A glutamate flanked by hydrophobic side chains marks this site on a DUF1292 domain-containing protein from the Terrabacteria group, the target for a series of nanobody variants. Every structure and outcome here is computed, and none rests on a binding measurement.

Target sequence: MEENTMNDKEIYDAILNDDNLENITMTDDDGHQFEMAQIGTMPMHDVVYGILELLKIDGRDVTEEEAGLVMLELDCDDETGEIYVTTVDEDDIFDEVIEAFNALPED

Starting nanobody: EVQLVESGGGLVQPGRSLTLSCAASGFISRLDGMGWYRQAPGKQRELVAAIGLRSTHYIDSVRGRFTISRDNAKNSIYLQMNSLRPEDTALYYCARTKRGSWGTSAVDYWGQGTQVTVSS

Predicted complex (target, then binder):
Amino acid sequence: MEENTMNDKEIYDAILNDDNLENITMTDDDGHQFEMAQIGTMPMHDVVYGILELLKIDGRDVTEEEAGLVMLELDCDDETGEIYVTTVDEDDIFDEVIEAFNALPED
Amino acid sequence: EVQLVESGGGLVQPGRSLTLSCAASGFISRLDGMGWYRQAPGKQRELVAAIGLRSTHYIDSVRGRFTISRDNAKNSIYLQMNSLRPEDTALYYCARTKRGSWGTSAVDYWGQGTQVTVSS
């Protein structure tokens, strides 16, 4: 049984809401909970990528080896309205999105 | 190409303070982590303090005495070192890490270091 405190729609809505900077929480298949800070978004490849910093695993601050960015692919099926949130694991896609984000003007 | 240049080191008495600065030449993204490391003679380089994107991290021996900060507009990070002790004597290095990591294995640029000596 999954212990995810936020489902895909909640994550999607939180990341796409510019007024909401609450941390994002997810549960993996093994029941481990992840807490991540919102860093930014990048619309690309007909989806939106969420760029997050991993802060905690199971309520514990991450170690040096665990630290880094997490990237989520946020997709909404135009015909059904279904929301899909998946982790970007492919290094080429990850790096391409990071490069594009770095090219945006900073506020 | 990124170059990191540390400054602010020196000789100080125990109990005094120093502020280290690290200026980057070149582009430092808000998606990069940065940190301060130190190496005492005959020892391995160790993390002192790191700054991620929304987080900061310190080793136990400096927690409460050292403060890392980042000024993206100046392309710089700082280490405020208070209540210095002789065991803080070391060559202090600035580092940049990829993908928001602050871990040593993700470091891709190192500075040349600035010496801090704490002695009577």
């Amino acid at each position: 049984m999954e212990e995810n405190t936020m489902n895909d729609k909640e994550i999607y809505d939180a990341i796409l809401n510019d007024d909401n900077l609450e941390n994002i929480t997810m549960t993996d298949d093994d029941g481990h909970q992840f807490e991540m800070a919102q860093i930014g978004t990048m619309p690309m490849h007909d989806v939106v990528y969420g760029i997050l910093e991993l802060l905690k695993i199971d309520g514990r601050d991450v170690t040096e080896e665990e630290a880094g960015l997490v990237m989520l692919e946020l997709d909404c099926d135009d015909e059904t309205g279904e929301i899909y949130v998946t982790t970007v694991d492919e290094d080429d896609i990850f790096d391409e999105v990071i490069e594009a984000f770095n090219a945006l003007p900073e506020d | 190409e990124v170059q990191l240049v540390e400054s602010g080191g020196g000789l100080v008495q125990p109990g005094r303070s120093l502020t280290l600065s690290c200026a980057a030449s070149g582009f430092i993204s808000r998606l990069d982590g940065m940190g301060w490391y130190r190496q005492a003679p005959g020892k391995q380089r160790e993390l002192v303090a790191a700054i991620g994107l929304r987080s900061t991290h310190y080793i136990d021996s400096v927690r409460g005495r050292f403060t890392i900060s980042r000024d993206n507009a100046k392309n710089s990070i700082y280490l405020q070192m208070n209540s210095l002790r002789p065991e803080d004597t070391a060559l202090y290095y600035c580092a940049r890490t990829k993908r928001g990591s602050w871990g040593t294995s993700a470091v891709d640029y190192w500075g040349q270091g600035t010496q801090v000596t704490v002695s009577s």

Numbering runs sequentially along each chain, without an antibody scheme. The glutamate, target Glu53, sits on a strand and hydrogen-bonds to the nanobody's CDR2 loop. CDR1 lies against the target helix bearing Ile98 and Phe101, while CDR3 reaches the target loop around Glu64.

## Position 101

What does arginine in place of Ser101 do in CDR3? The design ranks far worse than the start. Serine only grazes target Glu64, Ala67 and Gly68, and with arginine the nanobody cannot be placed reliably, so contacts offer no explanation.

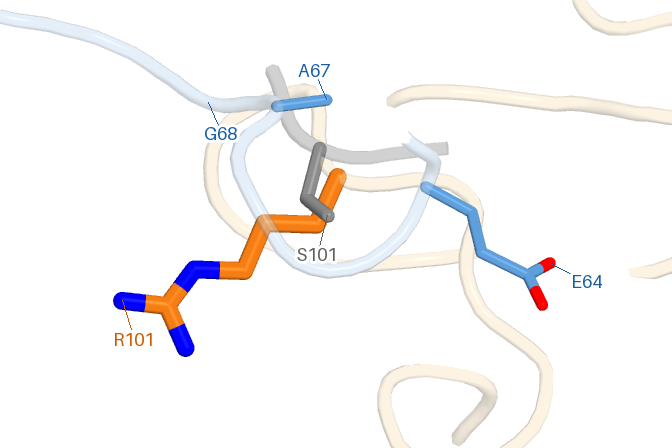
Arginine (orange) in place of Ser101 (gray), with target Glu64, Ala67 and Gly68 (blue). These views use one predicted model apiece and draw its polar contacts as dashes; the discussion ignores those that don't recur across predictions.

## Positions 30 and 99

How about lysine in place of Arg30 with aspartate in place of Arg99? This pair is superior by the score and is carried forward. In CDR1, Lys30 still touches target Phe101 but not Glu106. In CDR3, Asp99 gives up salt bridges to target Asp91 and Asp95 and contact with Phe94, but packs against target Leu69 and keeps the backbone hydrogen bond to it. Neither substitution can be credited alone.

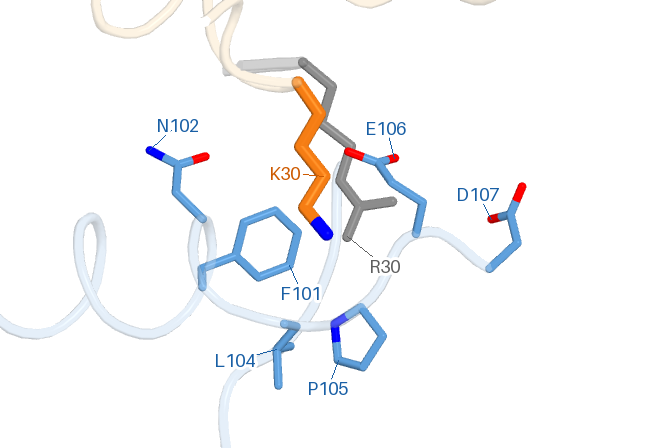
Lysine in place of Arg30, with target Phe101 and Glu106.

## Position 103

Does CDR3 accept arginine in place of Gly103? The result is far inferior to the best design so far. Glycine skims target Glu64, and the variant has no dependable pose, perhaps because the loop lacks room for a side chain.

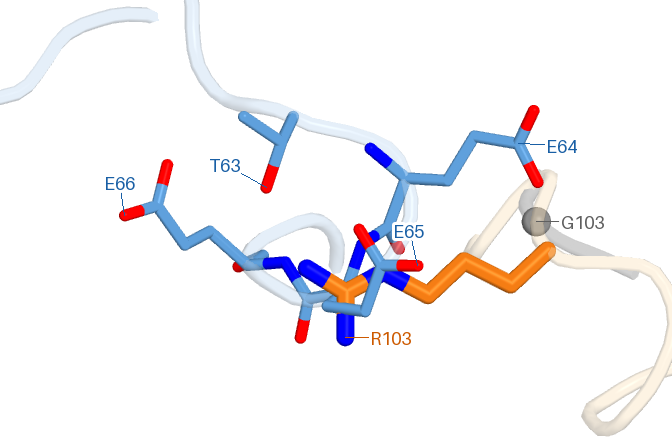
Arginine in place of Gly103, overlaid on the earlier pose, with target Glu64, Glu65 and Glu66.

## Position 100

What follows from tyrosine in place of Gly100 in CDR3? It ranks worse. Glycine hardly meets the target, whereas the ring packs against target Ile39, Glu53 and Leu69. Binder Leu53 loses its packing and backbone hydrogen bond with target Glu53, which bonds to binder His57 instead, and binder Arg54 trades target Ala37 for Leu21. The ring seems to displace CDR2.

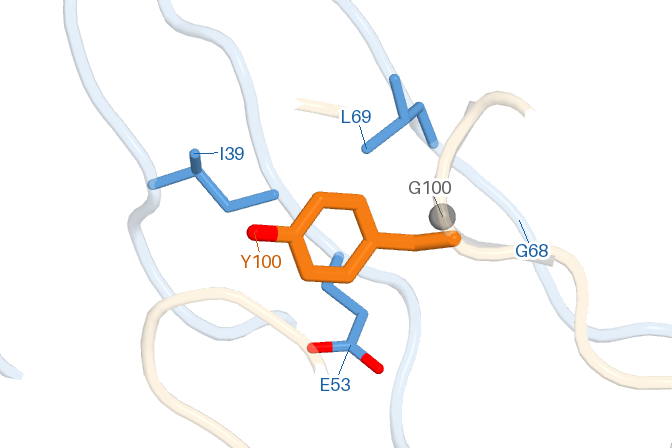
Tyrosine in place of Gly100, with target Ile39, Glu53 and Leu69.

## Position 53

How does arginine in place of Leu53 fare in CDR2? By the score, it is far inferior. Leucine rests on target Ile39 and Glu53, hydrogen-bonding to the latter through its backbone. Arginine yields no trustworthy pose; a long, charged side chain may fit poorly beside the isoleucine.

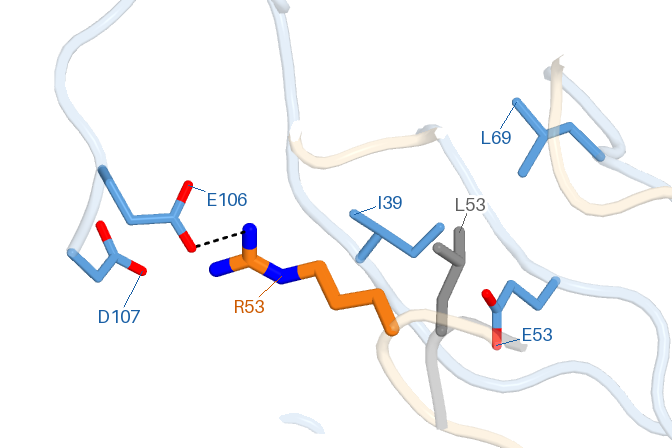
Arginine in place of Leu53, with target Ile39, Glu53 and Leu69.

## Positions 52 and 102

What of histidine in place of Gly52 with asparagine in place of Trp102? Together they rank far worse. CDR2's glycine brushes target Glu53, while CDR3's tryptophan covers target Val62, Thr63, Glu64 and Ala67. The variant's placement is uncertain, and either crowding or loss of the broad ring could be responsible.

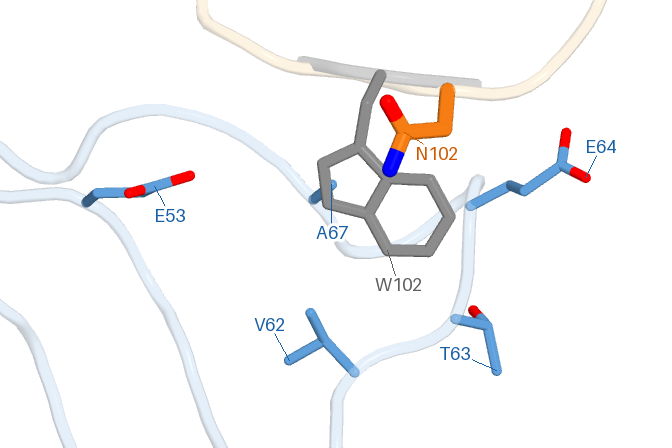
Asparagine in place of Trp102, overlaid on the earlier pose, with target Val62, Thr63, Glu64 and Ala67.

## Position 101 revisited

What does arginine in place of Ser101 do with Lys30 and Asp99 present? It ranks better and is kept. Like serine, it only grazes target Ala67 and Gly68, but binder Ser55 gains a backbone hydrogen bond to target Glu53. The benefit may be indirect, through loop shape or charge on this acidic target.

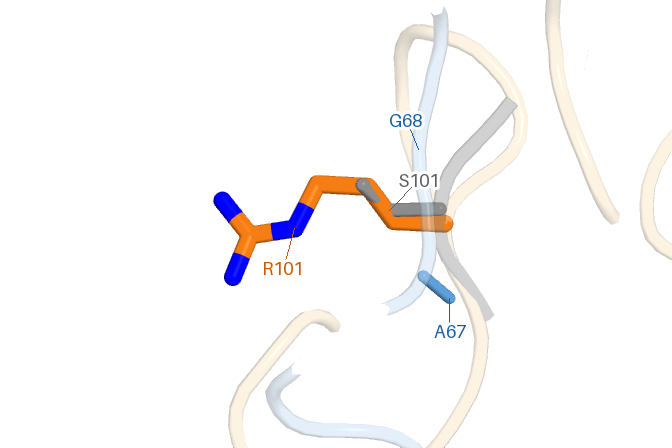
Arginine in place of Ser101, with target Ala67 and Gly68.

## Positions 30 and 54

How do isoleucine in place of Lys30 and lysine in place of Arg54 compare? They are far inferior to the best design so far. There, Lys30 hydrogen-bonds to the target backbone at Phe101 and Leu104, and CDR2's Arg54 does so at target Gln38. Isoleucine's side chain cannot make such bonds, and lysine has fewer donors than arginine, but without a reliable pose the cause stays open.

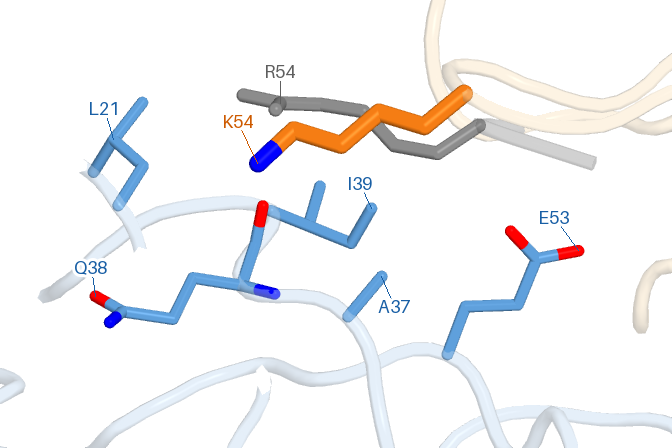
Lysine in place of Arg54, overlaid on the earlier pose, with target Ala37, Gln38 and Ile39.

## Position 99

What happens with arginine in place of Asp99, restoring the starting residue? The design ranks far worse. Aspartate lies against target Leu69, while arginine leaves no convincing pose. Both designs pairing Arg99 with Arg101 fare badly, suggesting that CDR3 tolerates either positive charge but not both.

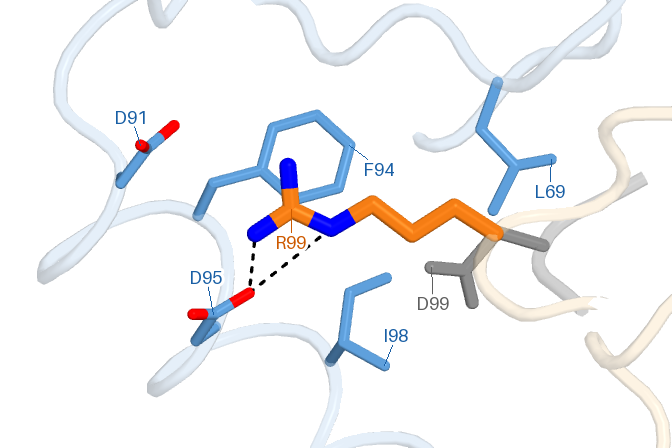
Arginine in place of Asp99, with target Leu69, Asp91 and Asp95.

## Positions 30 and 100

Where does a design with arginine in place of Lys30 and phenylalanine in place of Gly100 stand? It is far inferior by the score. Lysine bonds to the target backbone and glycine skims target Glu53, Ala67 and Gly68; their replacements cannot be positioned with confidence. The earlier tyrosine casts suspicion on the ring, though its effect is not isolated here.

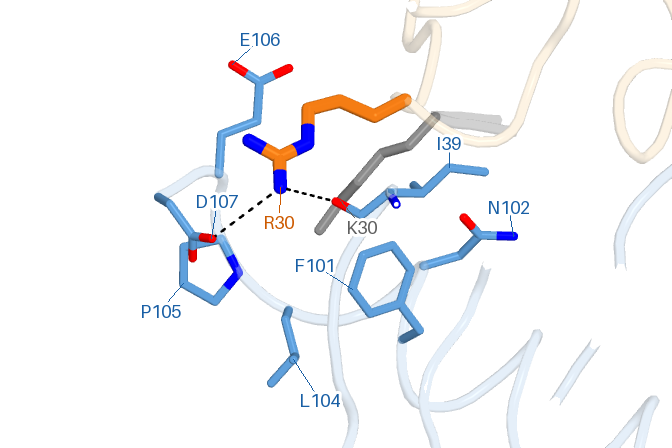
Arginine in place of Lys30, with target Phe101, Leu104 and Glu106.

## Positions 31 and 100

What comes of histidine in place of Leu31 with arginine in place of Gly100? This combination ranks far worse. CDR1's leucine sits on target Ile98 and Phe101, while the glycine makes only glancing contact. No dependable pose emerges, possibly because histidine is too polar for that patch or arginine too large for the loop.

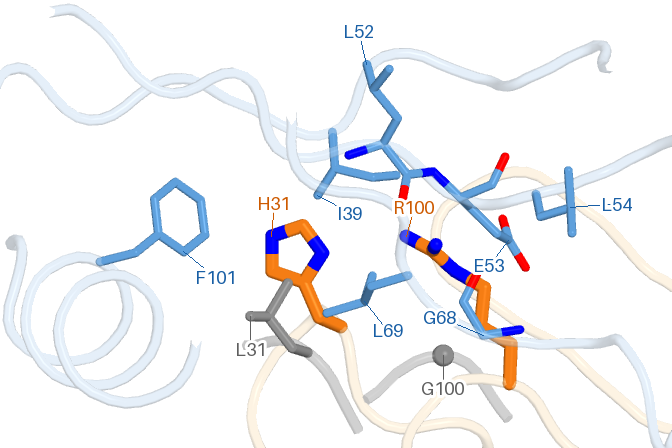
Histidine in place of Leu31 and arginine in place of Gly100, overlaid on the earlier pose, with target Ile39, Glu53, Leu69 and Phe101.

## Positions 29 and 54

And tyrosine in place of Ser29 with lysine in place of Arg54? The score marks them as inferior. In CDR1, tyrosine swaps a hydrogen bond to target Asn102 for packing. Lysine still touches target Ala37 and Ile39 but loses the bond to Gln38, and binder Ser55 loses its backbone bond to target Glu53. These missing hydrogen bonds plausibly explain the drop.

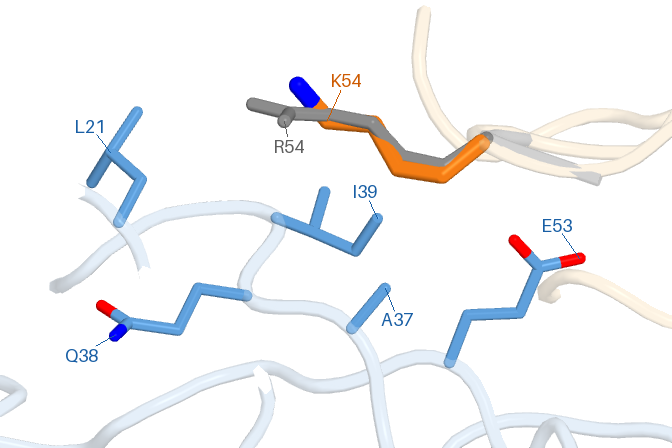
Lysine in place of Arg54, with target Ala37, Gln38 and Ile39.

## Position 103 revisited

How does histidine in place of Gly103 rank? Far worse than the best design so far. Glycine's light touch on target Glu64 gives way to an unresolved pose, as with arginine, so CDR3 may need glycine's small size or backbone freedom.

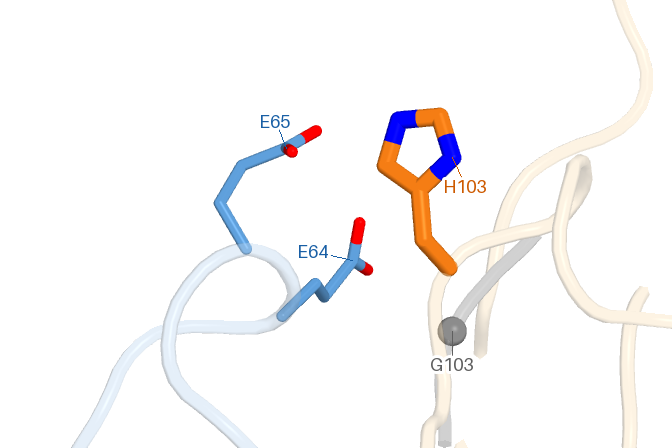
Histidine in place of Gly103, with target Glu64 and Glu65.

## Position 53 revisited

What is the effect of alanine in place of Leu53? The design is superior by the score, and alanine stays. It no longer packs against target Glu53, but retains the backbone hydrogen bond and its contact with target Ile39. Binder Leu31 now reaches that isoleucine and binder Phe27 meets target Asn102, although binder Lys30 loses its bonds to the target backbone. A smaller side chain may let CDR1 settle differently.

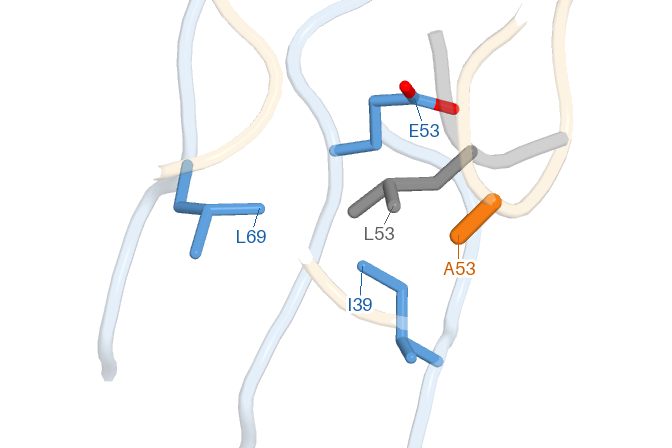
Alanine in place of Leu53, with target Ile39, Glu53 and Leu69.

## Position 31

Does phenylalanine in place of Leu31 suit CDR1? It ranks worse. The ring keeps leucine's contacts with target Ile39, Leu69, Ile98 and Phe101 and adds Ile51 and Asn102. Those contacts do not explain the decline, though leucine's shape may fit more comfortably.

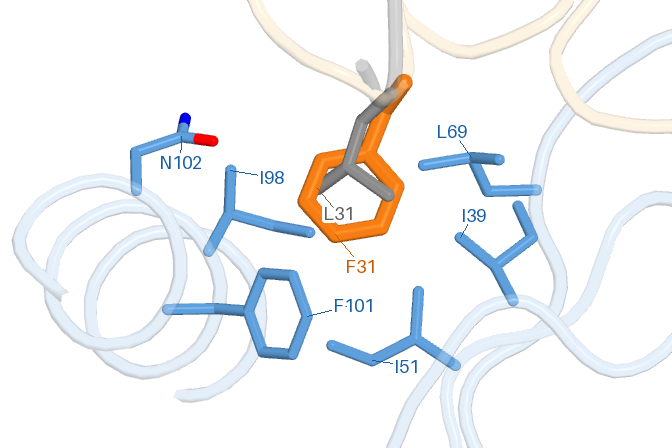
Phenylalanine in place of Leu31, with target Ile39, Ile51, Leu69, Ile98 and Phe101.

## Positions 99 and 100

What about glycine in place of Asp99 with phenylalanine in place of Gly100? The pair proves far inferior by the score. Gly99 loses aspartate's packing and backbone hydrogen bond with target Leu69. The ring presses on target Ile39, Glu53 and Leu69, where glycine made little contact. Binder Lys30 also reaches that isoleucine, but binder Ser55 loses its backbone bond to the glutamate, hinting again at interference with CDR2.

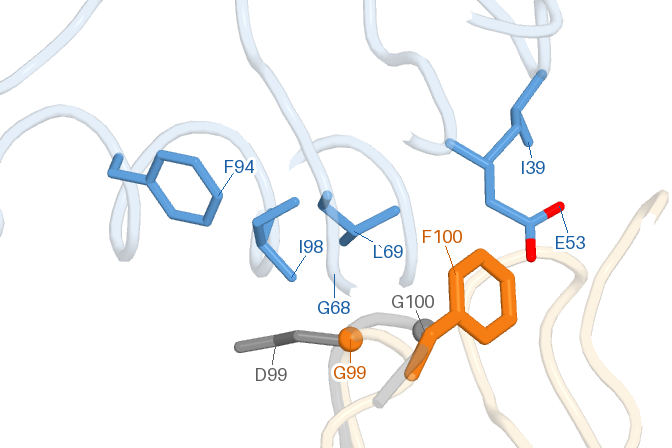
Glycine in place of Asp99 and phenylalanine in place of Gly100, with target Ile39, Glu53 and Leu69.

## What the target wants

The best design overall carries Lys30, Ala53, Asp99 and Arg101. It ranks far better than the start, and its interface is predicted with moderate confidence.

Its sequence: EVQLVESGGGLVQPGRSLTLSCAASGFISKLDGMGWYRQAPGKQRELVAAIGARSTHYIDSVRGRFTISRDNAKNSIYLQMNSLRPEDTALYYCARTKDGRWGTSAVDYWGQGTQVTVSS

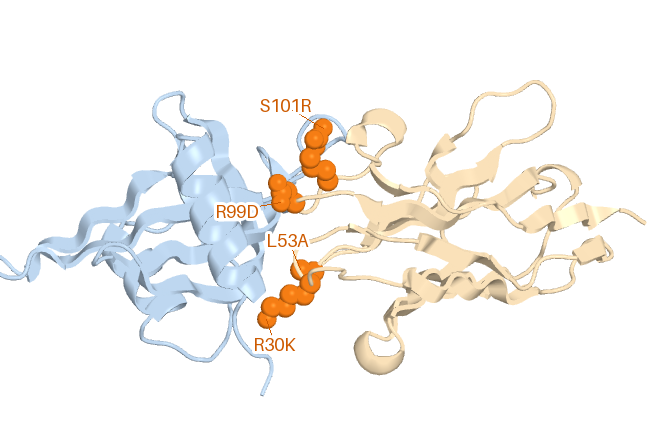
The final complex, with the target pale blue, the nanobody pale orange and side chains that differ from the start as orange spheres.

In CDR1, the predictions favor a medium-sized hydrophobic side chain, Leu31, against target Ile39, Leu69, Ile98 and Phe101, with binder Lys30 alongside and binder Ser29 hydrogen-bonding to target Asn102. In CDR2, they favor a small Ala53, with Arg54 and Ser55 joining it in hydrogen bonds to target Glu53 and the arginine also reaching the backbone of target Gln38. In CDR3, they favor Asp99 bonded backbone to backbone with target Leu69, and the broad ring of Trp102 on the target loop around Glu64.

They disfavor bulky replacements for binder Gly100 and Gly103, arginine at binder position 53, and arginines at both 99 and 101. Extra contact or extra positive charge does not by itself improve predicted binding, even to so acidic a target.